The target is a DUF2249 domain-containing protein from a Gammaproteobacteria bacterium.

Target sequence: MLDEKFFDASEMEPPAPFEQALSLLAELRPGEYLRMAHRMIPWPLLEYCQQRNLEHRVQSGETAKYDILFWYKQDTDRISHLFRGEP

Starting antibody Fv, numbered sequentially along each chain: VH: QVQLPESGPRLVKPSETLSLTCSVSGESISNSKYSWTWIRQHPGKGLEWIGNIDYSGKTYYSPSLKTRLTISIDTSKNQFYLRLNSATAADTAVYYCARGRVFYNEDGDPISFIAVWGQGTTVTVSS VL: DIVMTQSPLSLPVTPGEPASISCRSSQSLLNDFDYYVLDWYLQKPGQSPQLLIYLAIARASGVPDRFSGSGSGTYFTLKISRVEAEDVGVYYCMQSVEYPGTFGQGTKVEIK

In silico complex, binder last:
């Protein structure tokens, strides 16, 4: 079972959502995943992850419009139970 | 891996047209994530953005060059082009083609930055 | 056109020491979706420019973590925590918040 790191960006002022997400992803380790609650899809952040062996999934959020999941590719078999329908 | 070799004549006579080709390999020029950019660097000077073209063929030009400048794309050859009419010695520079990464939002104000550069080709405009 | 002004224009450095370059814009580089569209490039001697930092703070893939970007509004900084010999060259900031894209004048970094 992967450990969740949670980050709610939905009410933050710029540049805090992007800056803090990058910081959390830099600290992320195999065996963990980041769940980011947000009001918009952070396309530049998704591209950043794609270049760094980090997988992502955008899905309907529990509290904000979106939940974005980020995890290391090696953990892909351990995370799919968290997937929900895309918005 | 994406590569962007520039090609074309290295010497252009004044009043003639400067024409360059950027041949894109390792990626489709039709990919909607990208824009295709020309940048130049005069001898001993800094970088100057010239213009770009997106996957749909829409162009943006530097105001100082707009009246002489054409950027075009040929998706079947995976190439894009620079034409600069009425060349003068002031057009002597190293010319780079480049790939811009573009992030579109639903409301139409894209975010872009230049991620991949060609190796550059020197063009001299001289008699 | 947005004017980009770099400082300093020449920066002699000692290997192992920090370096800092600033870039000031004539207007805010914040776009409608809360990103500062300010990028940093390094042009090593005899080479094409290479992207170091995009969106003011994001390191491009493969760029060492000794490079960091910061800033907001109209004032931005590139820092090198410990300069190495391979870091010599000309550093440019660039805005792409509106057309035409514009570069700073460049900062030449060299080992003294």
């Amino acid at each position: 079972m992967l450990d969740e790191k949670f980050f709610d960006a939905s009410e933050m002022e710029p540049p805090a959502p992007f800056e803090q997400a990058l910081s959390l992803l830099a600290e992320l380790r195999p065996g963990e995943y980041l769940r980011m609650a947000h009001r918009m899809i952070p396309w530049p952040l998704l591209e950043y992850c794609q270049q760094r062996n980090l997988e992502h999934r955008v899905q309907s959020g529990e509290t904000a419009k979106y939940d974005i999941l980020f995890w290391y590719k090696q953990d892909t078999d351990r995370i799919s139970h968290l997937f929900r329908g895309e918005p | 891996q994406v590569q962007l070799p520039e090609s074309g004549p290295r010497l252009v006579k004044p009043s003639e047209t400067l024409s360059l080709t950027c041949s894109v390999s390792g990626e489709s020029i039709s990919n909607s994530k990208y824009s295709w950019t020309w940048i130049r660097q005069h001898p001993g000077k800094g970088l100057e953005w010239i213009g770009n073209i997106d996957y749909s063929g829409k162009t943006y030009y530097s105001p100082s060059l707009k009246t002489r400048l054409t950027i075009s794309i040929d998706t079947s050859k995976n190439q894009f082009y620079l034409r600069l009419n009425s060349a003068t010695a002031a057009d002597t520079a190293v010319y780079y083609c480049a790939r811009g990464r573009v992030f579109y939002n639903e409301d139409g104000d894209p975010i872009s930055f230049i991620a991949v550069w060609g190796q550059g080709t020197t063009v001299t405009v001289s008699s | 056109d947005i004017v980009m002004t770099q400082s300093p224009l020449s920066l002699p450095v000692t290997p192992g020491e920090p370096a800092s370059i600033s870039c000031r814009s004539s207007q805010s580089l914040l776009n409608d979706f809360d990103y500062y569209v300010l990028d940093w490039y390094l042009q090593k001697p005899g080479q094409s420019p290479q992207l170091l930092i995009y969106l003011a703070i994001a390191r491009a893939s493969g760029v060492p973590d000794r490079f960091s970007g910061s800033g907001s509004g109209t004032y931005f900084t590139l820092k090198i925590s410990r300069v190495e010999a391979e870091d010599v060259g000309v550093y440019y900031c660039m805005q792409s918040v509106e057309y035409p894209g514009t570069f700073g004048q460049g900062t030449k970094v060299e080992i003294k």

Every structure and binding verdict here comes from computation, not experiment.

## Light L55P

Light L55, in CDR-L2, rests against target F18 and P44, which lie on separate helices. The proline mutant ranks far worse than the starting design, the initial reference. It yields no reliable pose. Proline may distort the loop while shortening its reach to this hydrophobic patch.

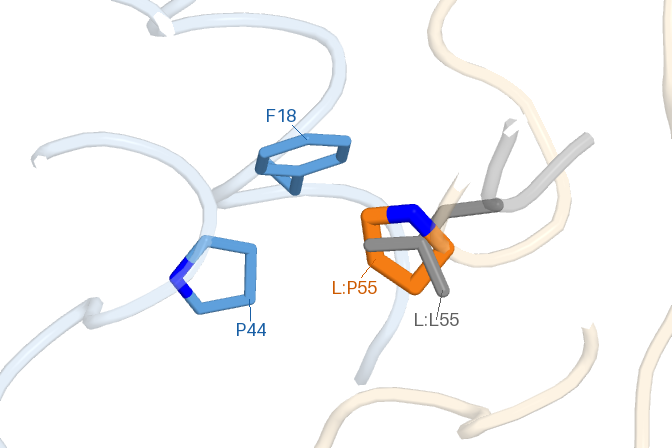
Light L55P near target F18 and P44, with the old side chain gray, the new one orange and target residues blue. These views use one predicted model apiece and draw its polar contacts as dashes; the description keeps to bonds found in a majority of the models.

## Light A58R

Light A58, also in CDR-L2, lies against target F18. Arginine here is predicted to impair binding severely. The complex cannot be placed with confidence, plausibly because a long, charged side chain does not fit beside the aromatic ring.

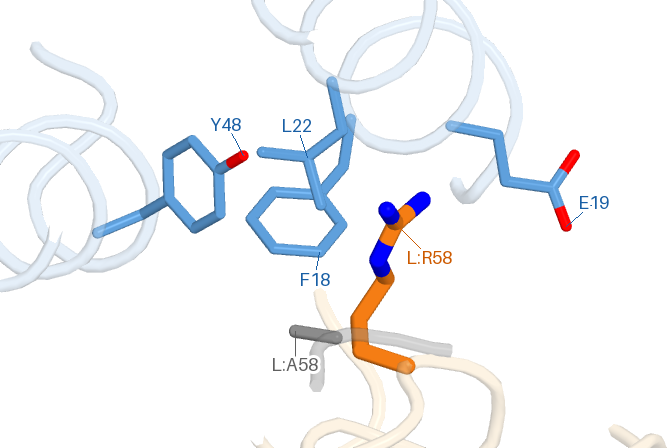
Light A58R with target F18, E19, L22 and Y48.

## Heavy R101K and F103L, light L30G

In CDR-H3, heavy R101 forms a salt bridge with target E47, and heavy F103 covers target W43, P44 and E47. Light L30, in CDR-L1, meets target P14. Changed together, they give a mutant that ranks far worse. No dependable pose emerges. Glycine removes a hydrophobic side chain and loosens the backbone, but any of the substitutions could be responsible.

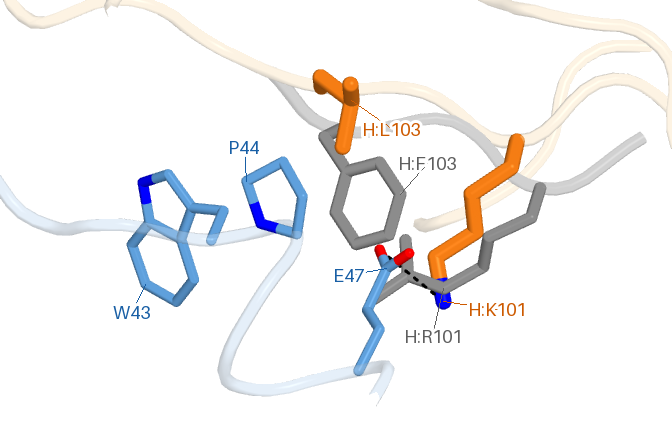
Heavy F103L and R101K beside target W43, P44 and E47.

## Light Y35K, Y54R and A60F

Light Y35, in CDR-L1, sits against target F18 and P44. Light Y54, in the framework, grazes target Y48 and Q51, while light A60, in CDR-L2, makes a backbone hydrogen bond to target R52. The combination ranks far below the reference, and its binding mode is unresolved. Bringing lysine's charge to a nonpolar patch is one possible cause, though none is isolated.

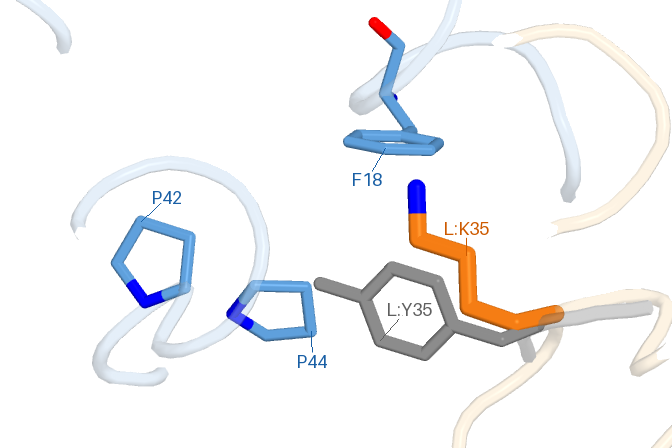
Light Y35K, overlaid on the reference pose, with target F18, P42 and P44.

## Heavy R101K, light L30W and Y35V

These substitutions affect the heavy R101 salt bridge to target E47, the light L30 contact with target P14, and the light Y35 contacts with target F18 and P44. The mutant is predicted to impair binding.

Heavy K101 keeps the bridge, but light W30 only brushes target P14, and light V35 retains target F18 without P44. Light D34 gains a salt bridge to target R39, while light S61 loses its packing against target Q51. Thinner hydrophobic coverage probably outweighs the added charge pair.

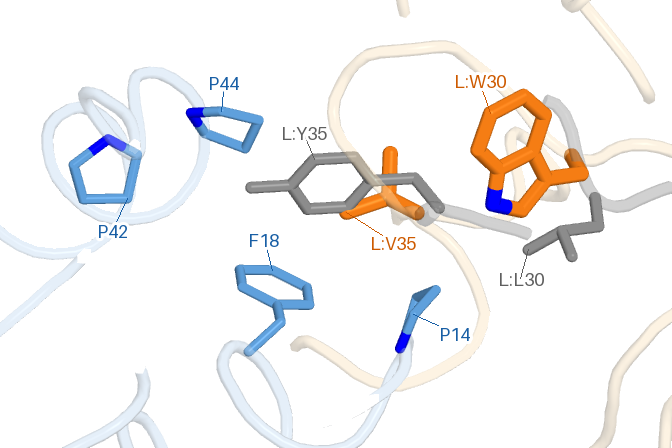
Light Y35V and L30W with target P14, F18, P42 and P44.

## Light Y36E

Light Y36, in CDR-L1, leans on target P15. With glutamate in its place, the design ranks worse. Light E36 hardly reaches that proline, whose ring likely prefers a flat aromatic partner to a carboxylate.

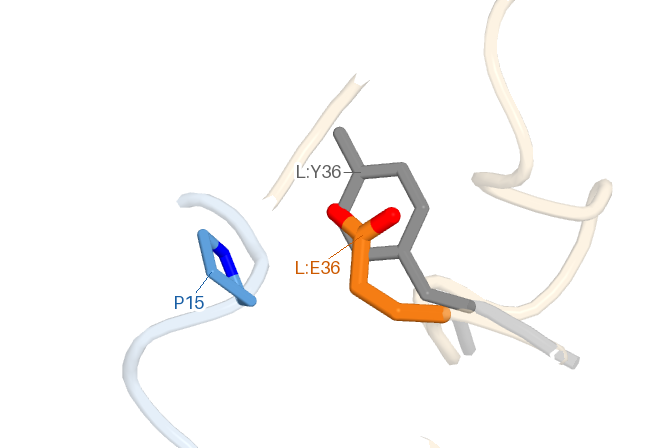
Light Y36E next to target P15.

## Light Y35H

This mutant changes only light Y35, the ring spanning target F18 and P44. Histidine is predicted to impair binding. Both contacts survive, so their presence alone does not explain the drop. A smaller, more polar ring may cover the patch less well.

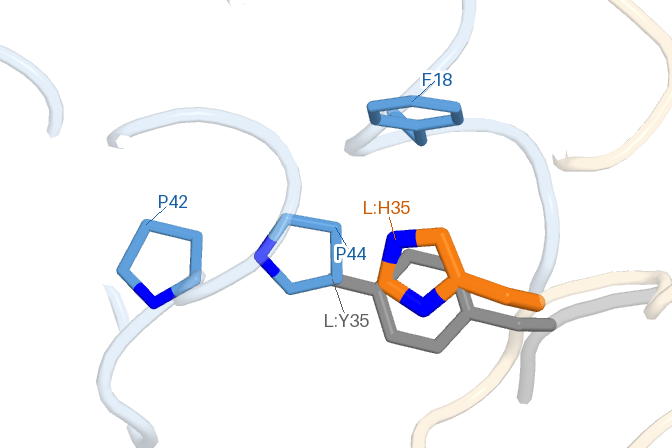
Light Y35H with target F18, P42 and P44.

## Light Y35W

Tryptophan now replaces the same tyrosine against target F18 and P44. This mutant ranks far worse, and no trustworthy pose is found. The indole may be too bulky. Taken with histidine, it suggests a site that needs a particular size and shape of ring.

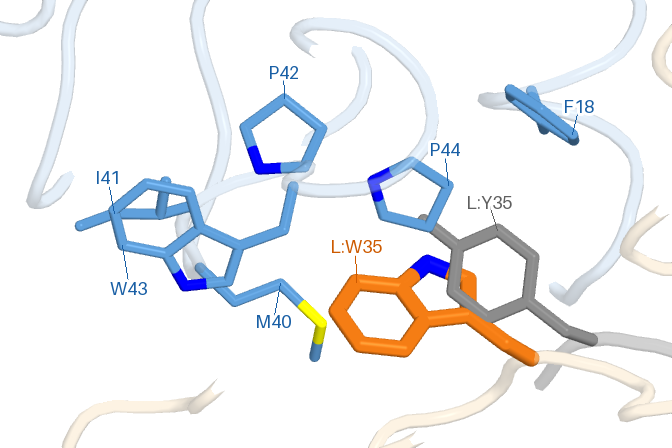
Light Y35W with target F18, M40, I41, P42, W43 and P44.

## Heavy I111Y, light Y35F and L55S

Heavy I111, in CDR-H3, skims target P44, while light Y35 and L55 each contact both target F18 and P44. The triple mutant ranks worse.

Light F35 keeps only target P44, light S55 keeps only target F18, and heavy Y111 just grazes target W43. Heavy F103 also loses target P44. New contacts join heavy F113 to target E47, light F33 to target W43 and light D34 to target R39. These apparently fail to offset the sparser packing around the central patch, although no single substitution can be blamed.

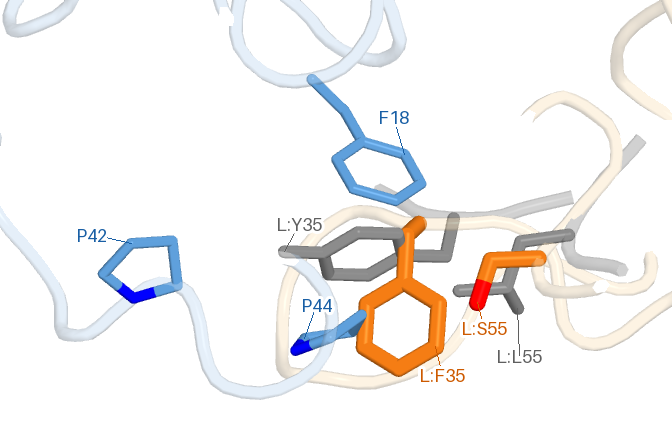
Light Y35F and L55S with target F18, P42 and P44.

## Heavy F103I

Heavy F103 lies across target W43, P44 and E47. Isoleucine is predicted to improve binding, and this mutant becomes the reference.

Heavy I103 retains the same partners, and heavy N105 now packs against target W43. A compact, branched side chain may let CDR-H3 settle closer to the helix. The earlier F103L came with other substitutions, so it does not show how leucine alone compares.

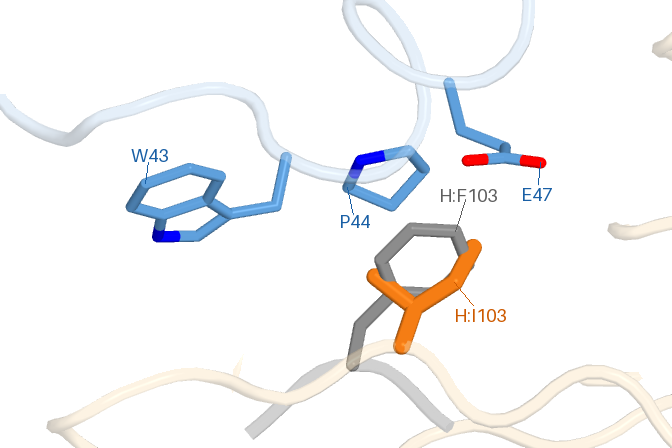
Heavy F103I against target W43, P44 and E47.

## Light D34E, I57L and A60D

In the current reference, light D34, in CDR-L1, contacts target P14 and forms a salt bridge with target R39. Light I57, in CDR-L2, meets target F18, E19 and L22, and light A60 is only marginally in contact with target R52. The mutant ranks better, so all three substitutions carry forward.

Light E34 keeps both partners and adds target M40. Light L57 gives up target L22, which light A58 picks up, and light D60 only skirts target Q51 and R52. Heavy R101 loses its packing against target E47. Glutamate's longer reach could explain the gain, but the credit belongs to the set.

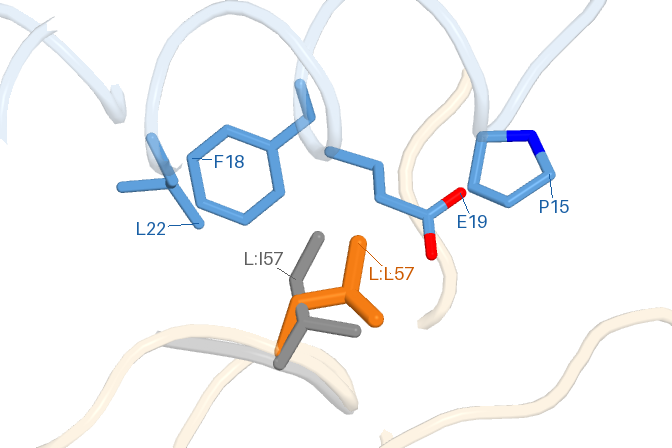
Light I57L with target P15, F18, E19 and L22.

## Light G101P

Light G101, in CDR-L3, has no stable contact with the target. The proline mutant ranks about level with the reference and is not adopted. Proline makes no lasting contact either, consistent with a position outside the interface. Heavy R101 regains packing against target E47, with no evident benefit.

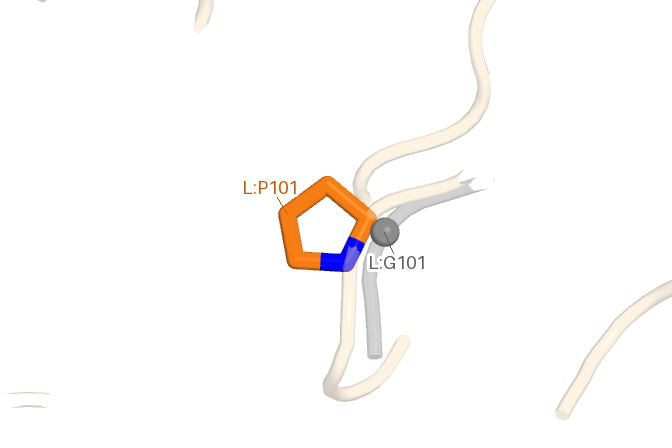
Light G101P, with no target residue near enough to draw.

## Light L55N, D60R and S61Q

Within CDR-L2, light L55 contacts target F18 and P44, while light D60 and S61 lightly touch target Q51 and R52. Together, these substitutions are predicted to impair binding greatly.

Light N55 keeps both partners, light R60 stays peripheral, and light Q61 packs against target Q51 and hydrogen-bonds to its backbone. Heavy R101, heavy F113 and light Y54 gain packing against target E47, but heavy I103 loses target P44 and E47. Likely liabilities include a polar amide on the hydrophobic patch and a positive charge near target R52.

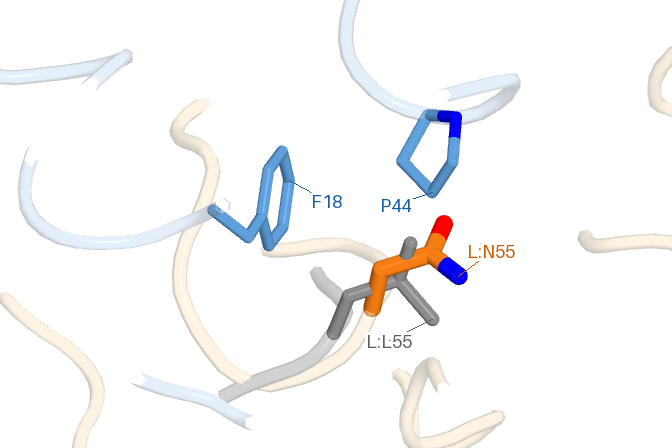
Light L55N beside target F18 and P44.

## Light F33M

Light F33, in CDR-L1, makes only glancing contact with target M40. Methionine ranks better and joins the reference.

Light M33 packs against target W43 and P44. Heavy E106 gains a hydrogen bond to target W43, and light A58 trades target L22 for Y48. The flexible, nonpolar chain probably reaches a surface that the rigid ring fits poorly.

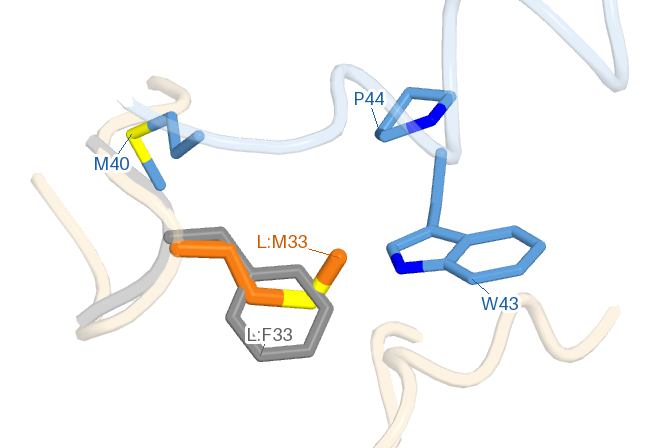
Light F33M with target M40, W43 and P44.

## Heavy P110Y, light M33L and E34G

Heavy P110, in CDR-H3, has no persistent target contact. Light M33 covers target W43 and P44, and light E34 meets target P14 and M40 while pairing with R39. This mutant ranks far worse.

Heavy Y110 finds no steady partner. Light L33 merely brushes target M40, and light G34 barely reaches target P14, with the salt bridge gone. Among other shifts, light Y36 loses target P14. The weakened CDR-L1 contacts are the likeliest cause, though the substitutions cannot be separated.

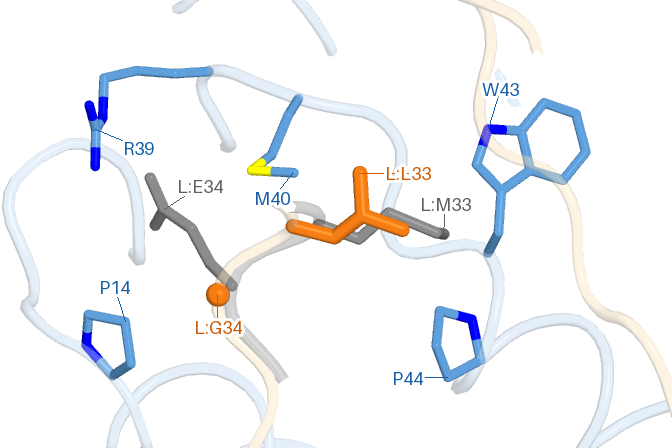
Light E34G and M33L with target P14, R39, M40, W43 and P44.

## Heavy I103R, Y104G and I111L

In CDR-H3, heavy I103 contacts target W43, P44 and E47, heavy Y104 grazes target W43, and heavy I111 grazes target P44. The substitutions are predicted to impair binding.

Heavy R103 and G104 hold no stable contact, and heavy N105 and E106 lose their packing and hydrogen bond, respectively, with target W43. Heavy L111 gains target W43 and P44, apparently too little to compensate. Arginine may suit this largely nonpolar spot poorly despite the nearby target E47, and glycine may loosen the loop.

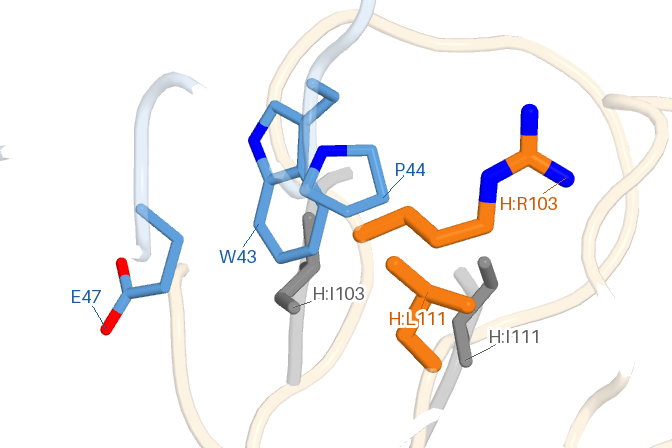
Heavy I103R and I111L with target W43, P44 and E47.

## What the predictions favor

The best design carries heavy F103I and light F33M, D34E, I57L and A60D. It ranks far better than the start, and its modelled interface is confident.

Final sequence: VH: QVQLPESGPRLVKPSETLSLTCSVSGESISNSKYSWTWIRQHPGKGLEWIGNIDYSGKTYYSPSLKTRLTISIDTSKNQFYLRLNSATAADTAVYYCARGRVIYNEDGDPISFIAVWGQGTTVTVSS VL: DIVMTQSPLSLPVTPGEPASISCRSSQSLLNDMEYYVLDWYLQKPGQSPQLLIYLALARDSGVPDRFSGSGSGTYFTLKISRVEAEDVGVYYCMQSVEYPGTFGQGTKVEIK

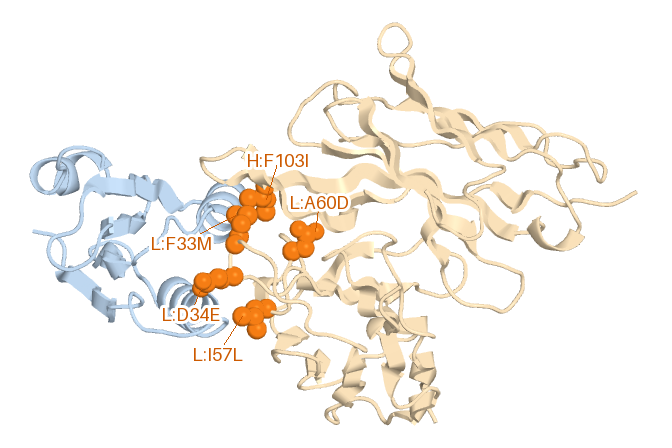
The whole final complex, with the target pale blue, the binder pale orange and side chains that differ from the start as orange spheres.

The predictions favor closely fitted hydrophobic coverage of target F18, W43 and P44. That means tyrosine at light 35, leucine at light 55, an aliphatic residue at light 57 and a small one at light 58. Around target W43, they prefer isoleucine at heavy 103 and methionine at light 33 to phenylalanine, with support from heavy N105 and E106.

At the edges, light L30 and Y36 cover target P14 and P15. Salt bridges link heavy R101 to target E47 and light E34 to target R39, and the backbone of light R59 hydrogen-bonds to target R52.

The predictions disfavor other rings at light 35, proline at light 55, arginine at light 58 and glutamate at light 36. Combined mutants argue, less directly, against polar residues at light 55, arginine at heavy 103 and glycine at light 34. Extra peripheral contacts do not appear to make up for poorer packing at the center.